Student: The target is the mitochondrial NADH-ubiquinone oxidoreductase 24 kDa subunit homolog C11E3.12 from Schizosaccharomyces pombe.

Target sequence: MKPIRFFKPENLQLAKAILARYPLRFQSAALVPLLDLAQRQHGTWIPPTAMYEIASLAGVSIDYVHSLILAYPNDFFWRPKKPRVRICNSWMCQQAAEEQGNSNWDSQCRSVATKYGFDVENTGCLGNCFQGPAMWINDKIYGVNTKEKLVDIMEALTQKKN

Starting nanobody: EVQLVESGGGLVQPGGSLRLSCAASGFTFSNFAMGWFRQAPGQEREFVALIVWSGGSSDYEDSAKGRFTISRDNAKNTVYLQMNSLKPEDTGVYFCAASYGLWYDSRGYNYWGQGTQVTVSS

Modelled complex:
Amino acid sequence: MKPIRFFKPENLQLAKAILARYPLRFQSAALVPLLDLAQRQHGTWIPPTAMYEIASLAGVSIDYVHSLILAYPNDFFWRPKKPRVRICNSWMCQQAAEEQGNSNWDSQCRSVATKYGFDVENTGCLGNCFQGPAMWINDKIYGVNTKEKLVDIMEALTQKKN
Amino acid sequence: EVQLVESGGGLVQPGGSLRLSCAASGFTFSNFAMGWFRQAPGQEREFVALIVWSGGSSDYEDSAKGRFTISRDNAKNTVYLQMNSLKPEDTGVYFCAASYGLWYDSRGYNYWGQGTQVTVSS
Repeated sequence: MKPIRFFKPENLQLAKAILARYPLRFQSAALVPLLDLAQRQHGTWIPPTAMYEIASLAGVSIDYVHSLILAYPNDFFWRPKKPRVRICNSWMCQQAAEEQGNSNWDSQCRSVATKYGFDVENTGCLGNCFQGPAMWINDKIYGVNTKEKLVDIMEALTQKKN
Repeated sequence: EVQLVESGGGLVQPGGSLRLSCAASGFTFSNFAMGWFRQAPGQEREFVALIVWSGGSSDYEDSAKGRFTISRDNAKNTVYLQMNSLKPEDTGVYFCAASYGLWYDSRGYNYWGQGTQVTVSS
């Protein structure tokens, strides 16, 4: 059977270096760092091709790799993350929104983001509050001060018009 | 086309030595771990030895420890099995195999040679 290839050449070398740190009869101990490497290469989750290559490299069953991913649900993800917005609710961002006449800013942002299919949550200061109001959209920080600007960003990210 | 071609088998008396070679082609040899397996008539293929991609570490089945040495030359795309102090129970067809990973189980090996016969008898 032809081996499945996921890792880029440089990451394959790192994967083999990780495996070399463990006894030949206990290569399963390397799975957590291998899964971390695969997730970092792919972005935010671990695709089936990565799971199969890791299982092959470490000499373990694919079922064992799957069970390990499921045992660490806060660290390893086996599906693409649903798009997410984190709205800064720090005092500085709330004040910046009020100075611009947007006293319901949190509610307005939730309404728009939910309409575009994003999961919405609050977060503390993102380190960008002086450009506020701030939010984190798909792991990128934005300073967003109008509903229209947020809609423009959401449309660009989803290529969807209302 | 992937090819693994074993050589070096033959008939030898108990206590003798043989050196098996396996020439590889059609794949990036240095990316694969290599193994030797043996099959006696009416038996399943059994693990004998493996060596990691770089040649830096190796392991053996219990009866081979101290008598057999697996080695590889990545410049020549060749893996070797030096068999010393041979016993009649070492008799069988010896297969070279390549695996993308570190497997003791024959099912983890991607490519196989045709085998070379080793016979140990007086």

Tutor: All structures and binding effects here are computed predictions, not measurements.

Student: Numbering each chain sequentially, if leucine 102 to aspartate goes into the binder, is the complex more or less stable?

Tutor: Much less stable, by prediction. Leu102 in CDR3 rests against the target's Gln27 and shares a backbone hydrogen bond with its Leu57. The mutant has no reliable pose, perhaps because partly burying a charge there is costly.

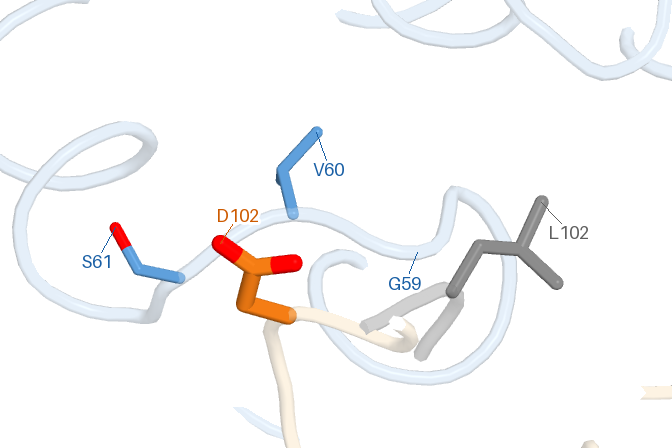
Leucine 102 to aspartate, with the old binder overlaid on the new pose: old side chain gray, new orange, and target Gly59, Val60 and Ser61 blue. The close-ups each come from a single predicted structure, whose polar contacts are dashed; the text goes by what most predictions agree on, which may be fewer bonds.

Student: How do phenylalanine 32 to histidine, serine 57 to isoleucine and tyrosine 104 to tryptophan alter the interaction?

Tutor: The predicted interaction is greatly diminished. Beforehand, Ser57 meets target Leu24, Tyr104 meets target Arg25, and Phe32 has no lasting contact. The mutant cannot be placed confidently, and no single mutation can be blamed.

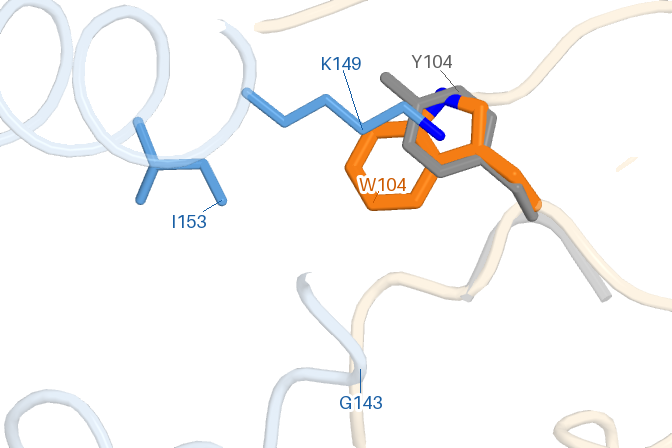
Tyrosine 104 to tryptophan, overlaid on the new pose, with target Gly143, Lys149 and Ile153.

Student: Should we expect tyrosine 100 to lysine to improve the binder?

Tutor: No, expect a steep decline. Tyr100 in CDR3 lies against the target's Pro3, Arg5, Leu12, Glu53 and Leu57, hydrogen-bonding to that glutamate. Lysine could in principle pair with the glutamate, yet no dependable pose emerges, suggesting the broad ring matters more.

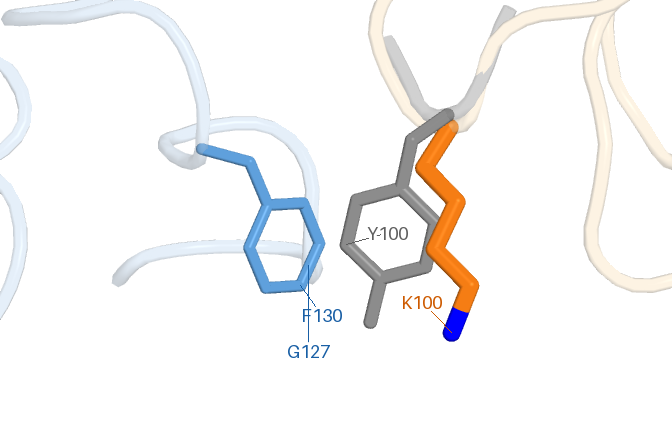
Tyrosine 100 to lysine, overlaid on the new pose, with target Gly127 and Phe130.

Student: Is the mutant with phenylalanine 32 to tyrosine, serine 58 to methionine and tyrosine 111 to tryptophan predicted to bind better?

Tutor: Yes, predicted better, and it becomes the running best. Tyr32 in CDR1 now brushes target Pro3, and Trp111 in CDR3 brushes target Met1, where neither predecessor holds a contact. Met58 only grazes target Leu24, as serine does. The larger aromatics may help by reaching the target's N-terminal stretch, though no mutation is isolated.

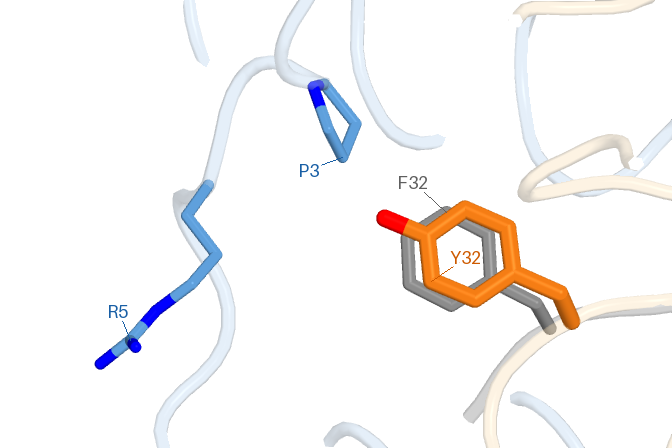
Phenylalanine 32 to tyrosine, with target Pro3 and Arg5.

Student: With tyrosine 32 to phenylalanine, leucine 102 to methionine and tryptophan 111 to tyrosine, is that complex more or less stable?

Tutor: Far less stable in the prediction, with no trustworthy pose. Two mutations restore the smaller aromatics, while flexible methionine replaces the branched leucine beside target Gln27. Their effects cannot be separated.

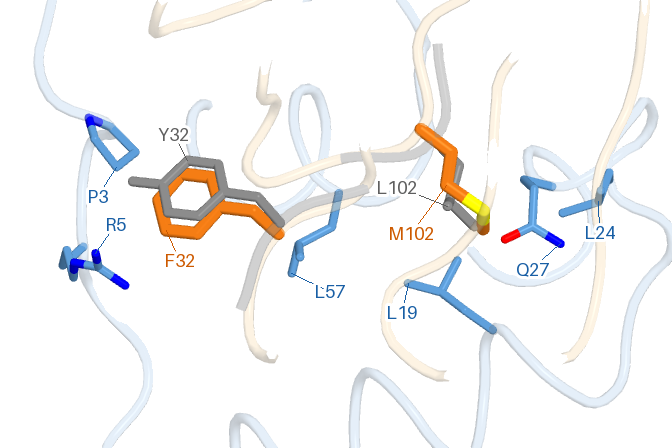
Leucine 102 to methionine and tyrosine 32 to phenylalanine, with target Pro3, Gln27 and Leu57.

Student: What do tyrosine 32 to phenylalanine, tryptophan 53 to tyrosine and tryptophan 111 to tyrosine do to the interaction?

Tutor: They are predicted to diminish it sharply. In the running best, Trp53 in CDR2 leans on target Lys16. A smaller ring might cover less of that lysine's hydrocarbon stem, but the pose is uncertain and the two reversions confound the comparison.

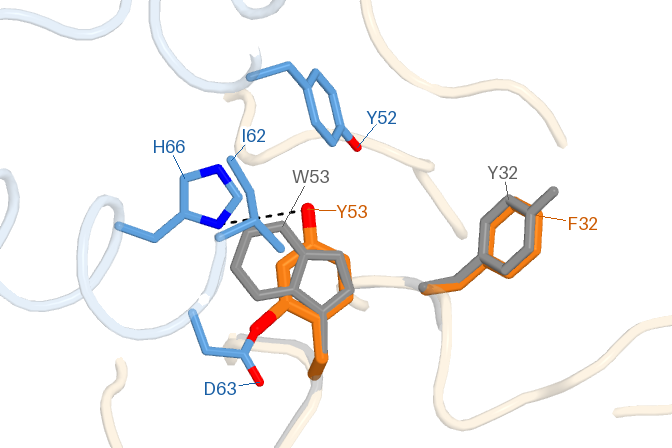
Tryptophan 53 to tyrosine and tyrosine 32 to phenylalanine, overlaid on the new pose, with target Tyr52, Ile62, Asp63 and His66.

Student: If we introduce tyrosine 32 to phenylalanine, tyrosine 104 to tryptophan and tryptophan 111 to tyrosine, should we expect improvement?

Tutor: No, expect a large decline and no settled pose. Tyr104 sits against target Leu24 and Arg25, where tryptophan may be too bulky. However, these three latest mutants share both reversions, which could account for much of the damage.

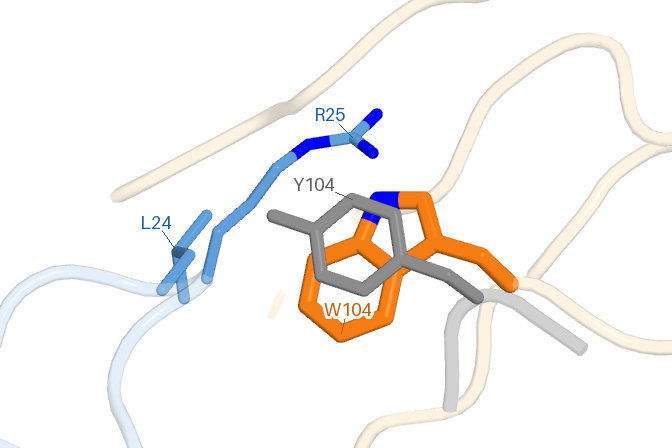
Tyrosine 104 to tryptophan, with target Leu24 and Arg25.

Student: Is the mutant with valine 52 to threonine and tyrosine 100 to tryptophan predicted to be the better binder?

Tutor: Yes, predicted far better, so both mutations join the running best. Trp100 keeps the hydrogen bond to target Glu53 and the packing with Pro3 and Leu57, while trading packing against that glutamate for the target's Arg5 and Leu12. Binder Tyr32 now settles onto target Pro3, and Trp111 onto target Met1 and Lys2. Thr52 touches target Leu24 less than valine does. The larger ring plausibly fills its site better, but the mutations come together and share the credit.

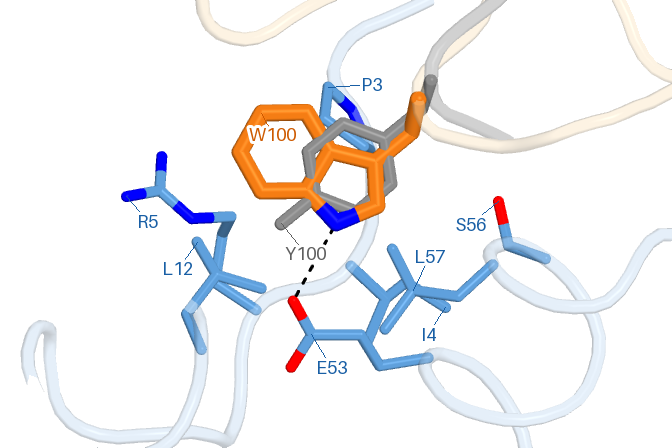
Tyrosine 100 to tryptophan, with target Pro3, Arg5, Leu12, Glu53 and Leu57.

Student: Does threonine 52 to lysine make the complex more or less stable?

Tutor: Much less stable, as modelled. Thr52 in CDR2 only skims target Leu24, yet lysine leaves no convincing pose. Since valine and threonine both fit, a long, charged chain probably lacks room beside that leucine.

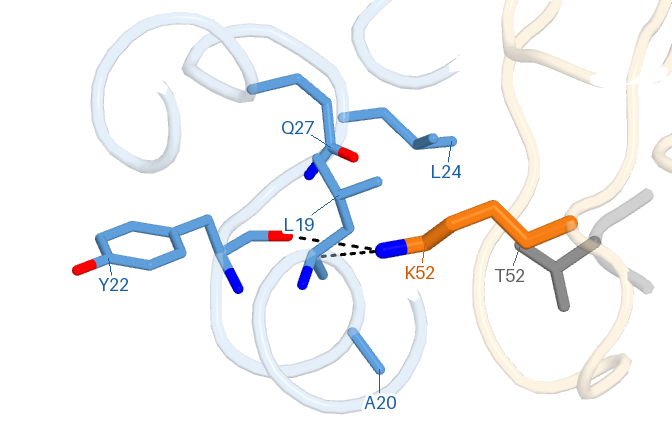
Threonine 52 to lysine, with target Leu19, Tyr22, Leu24 and Gln27.

Student: How does aspartate 59 to serine alter the interaction?

Tutor: The computed interaction is greatly diminished. Asp59 in CDR2 forms a salt bridge with target Arg25. Short, neutral serine cannot replace that charge pairing, which may be why the binder's placement becomes uncertain.

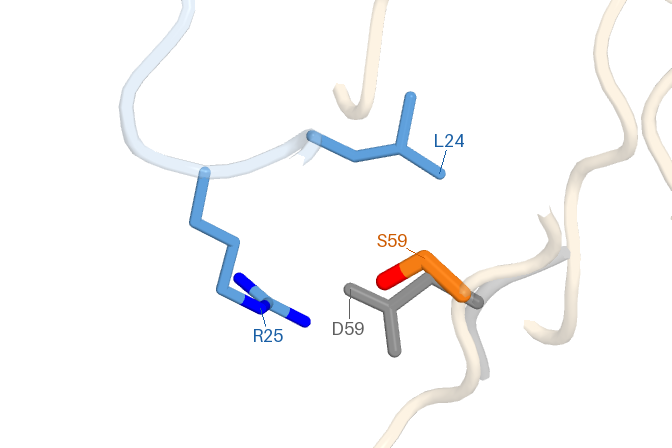
Aspartate 59 to serine, with target Leu24 and Arg25.

Student: Should we expect improvement from asparagine 31 to aspartate?

Tutor: Yes, a slight improvement is expected, and the running best takes it on. Both versions of this CDR1 residue hydrogen-bond through the backbone to target Lys16, so the contacts don't explain the gain. A negative charge near that lysine may add some attraction.

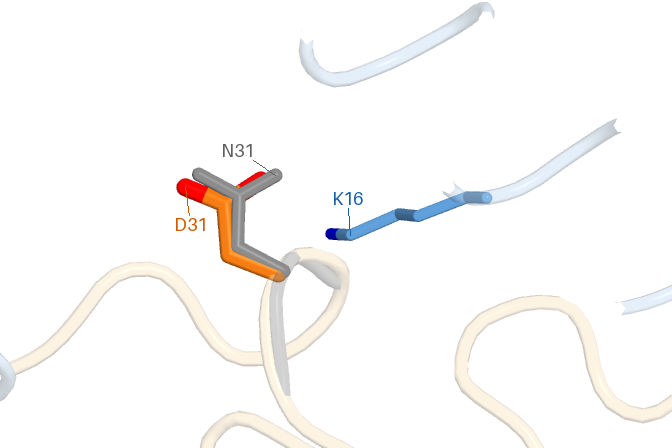
Asparagine 31 to aspartate, with target Lys16.

Student: Is the tryptophan 103 to asparagine mutant predicted to bind better?

Tutor: No, predicted worse. Trp103 in CDR3 covers the target's Ser56, Gly59 and Val60 and hydrogen-bonds to that serine's backbone. Asparagine loses the bond and merely grazes the first two, apparently too small to span the patch.

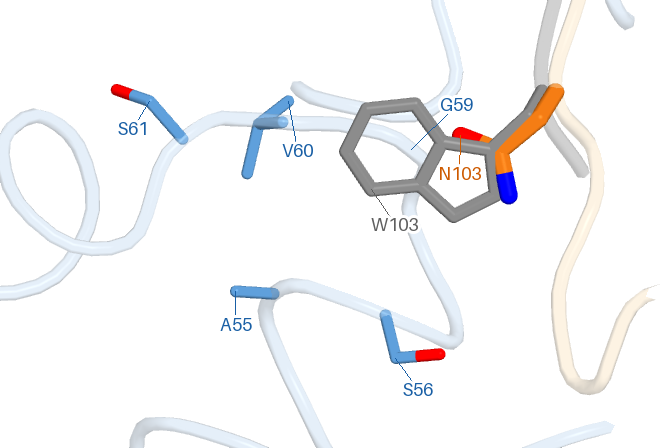
Tryptophan 103 to asparagine, with target Ser56, Gly59 and Val60.

Student: With aspartate 59 to tryptophan, tryptophan 103 to threonine and asparagine 110 to arginine, is the complex more or less stable?

Tutor: Far less stable, by prediction. Trp59 meets target Leu24 but forfeits the salt bridge, and Thr103 loses tryptophan's hydrogen bond and most of its packing. Arg110 lies along target Met1 and Lys2, keeping one of asparagine's two hydrogen bonds to that methionine. Among other shifts, binder Asp31 trades its bond to target Lys16 for a salt bridge with target Arg5. The new contacts seemingly cannot repay the losses.

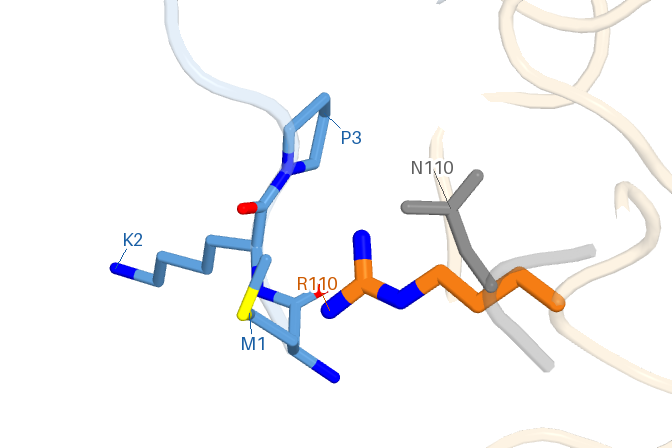
Asparagine 110 to arginine, with target Met1, Lys2 and Pro3.

Student: How does tyrosine 32 to alanine affect the interaction?

Tutor: It is greatly diminished in the prediction. Alanine loses hold of target Pro3, binder Asp31 loses its bond to target Lys16, and Trp100 leaves target Arg5 and Leu12. The ring therefore seems to brace neighbouring contacts too.

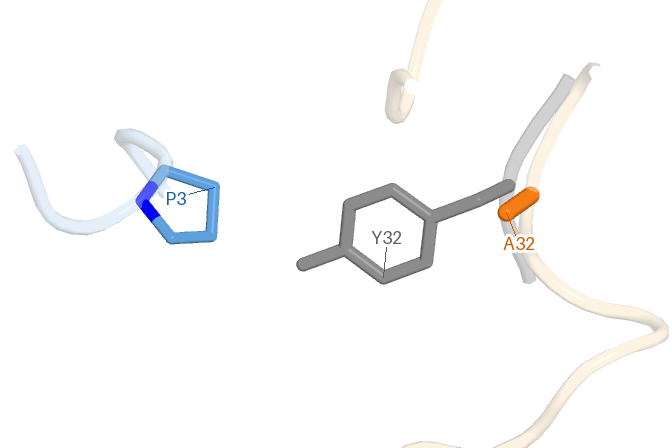
Tyrosine 32 to alanine, with target Pro3.

Student: Which design is best overall?

Tutor: The one carrying Asp31, Tyr32, Thr52, Met58, Trp100 and Trp111, predicted to bind far better than the start: EVQLVESGGGLVQPGGSLRLSCAASGFTFSDYAMGWFRQAPGQEREFVALITWSGGSMDYEDSAKGRFTISRDNAKNTVYLQMNSLKPEDTGVYFCAASWGLWYDSRGYNWWGQGTQVTVSS

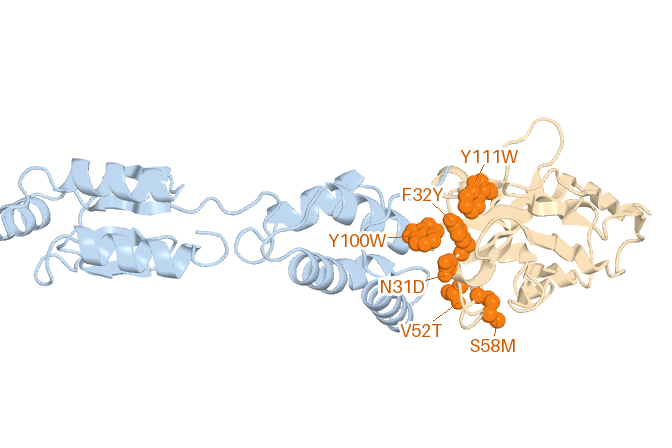
The final complex, target pale blue and binder pale orange, with side chains that differ from the start as orange spheres.

Student: What does this target want from a binder?

Tutor: The predictions favor large aromatics: Trp100 between target Pro3 and Leu57, Trp103 over target Ser56, Gly59 and Val60, Tyr32 on target Pro3 and, less certainly, Trp111 at the target's N-terminus. They also favor acidic Asp59 opposite target Arg25, hydrophobic Leu102 beside target Gln27, a compact residue at binder position 52 and, slightly, Asp31 near target Lys16. Binder Trp53 and Tyr104 seem worth keeping, though neither is changed alone. The predictions argue against lysine at binder positions 52 or 100, aspartate at 102, small residues at 32 or 103, and giving up the salt bridge at 59.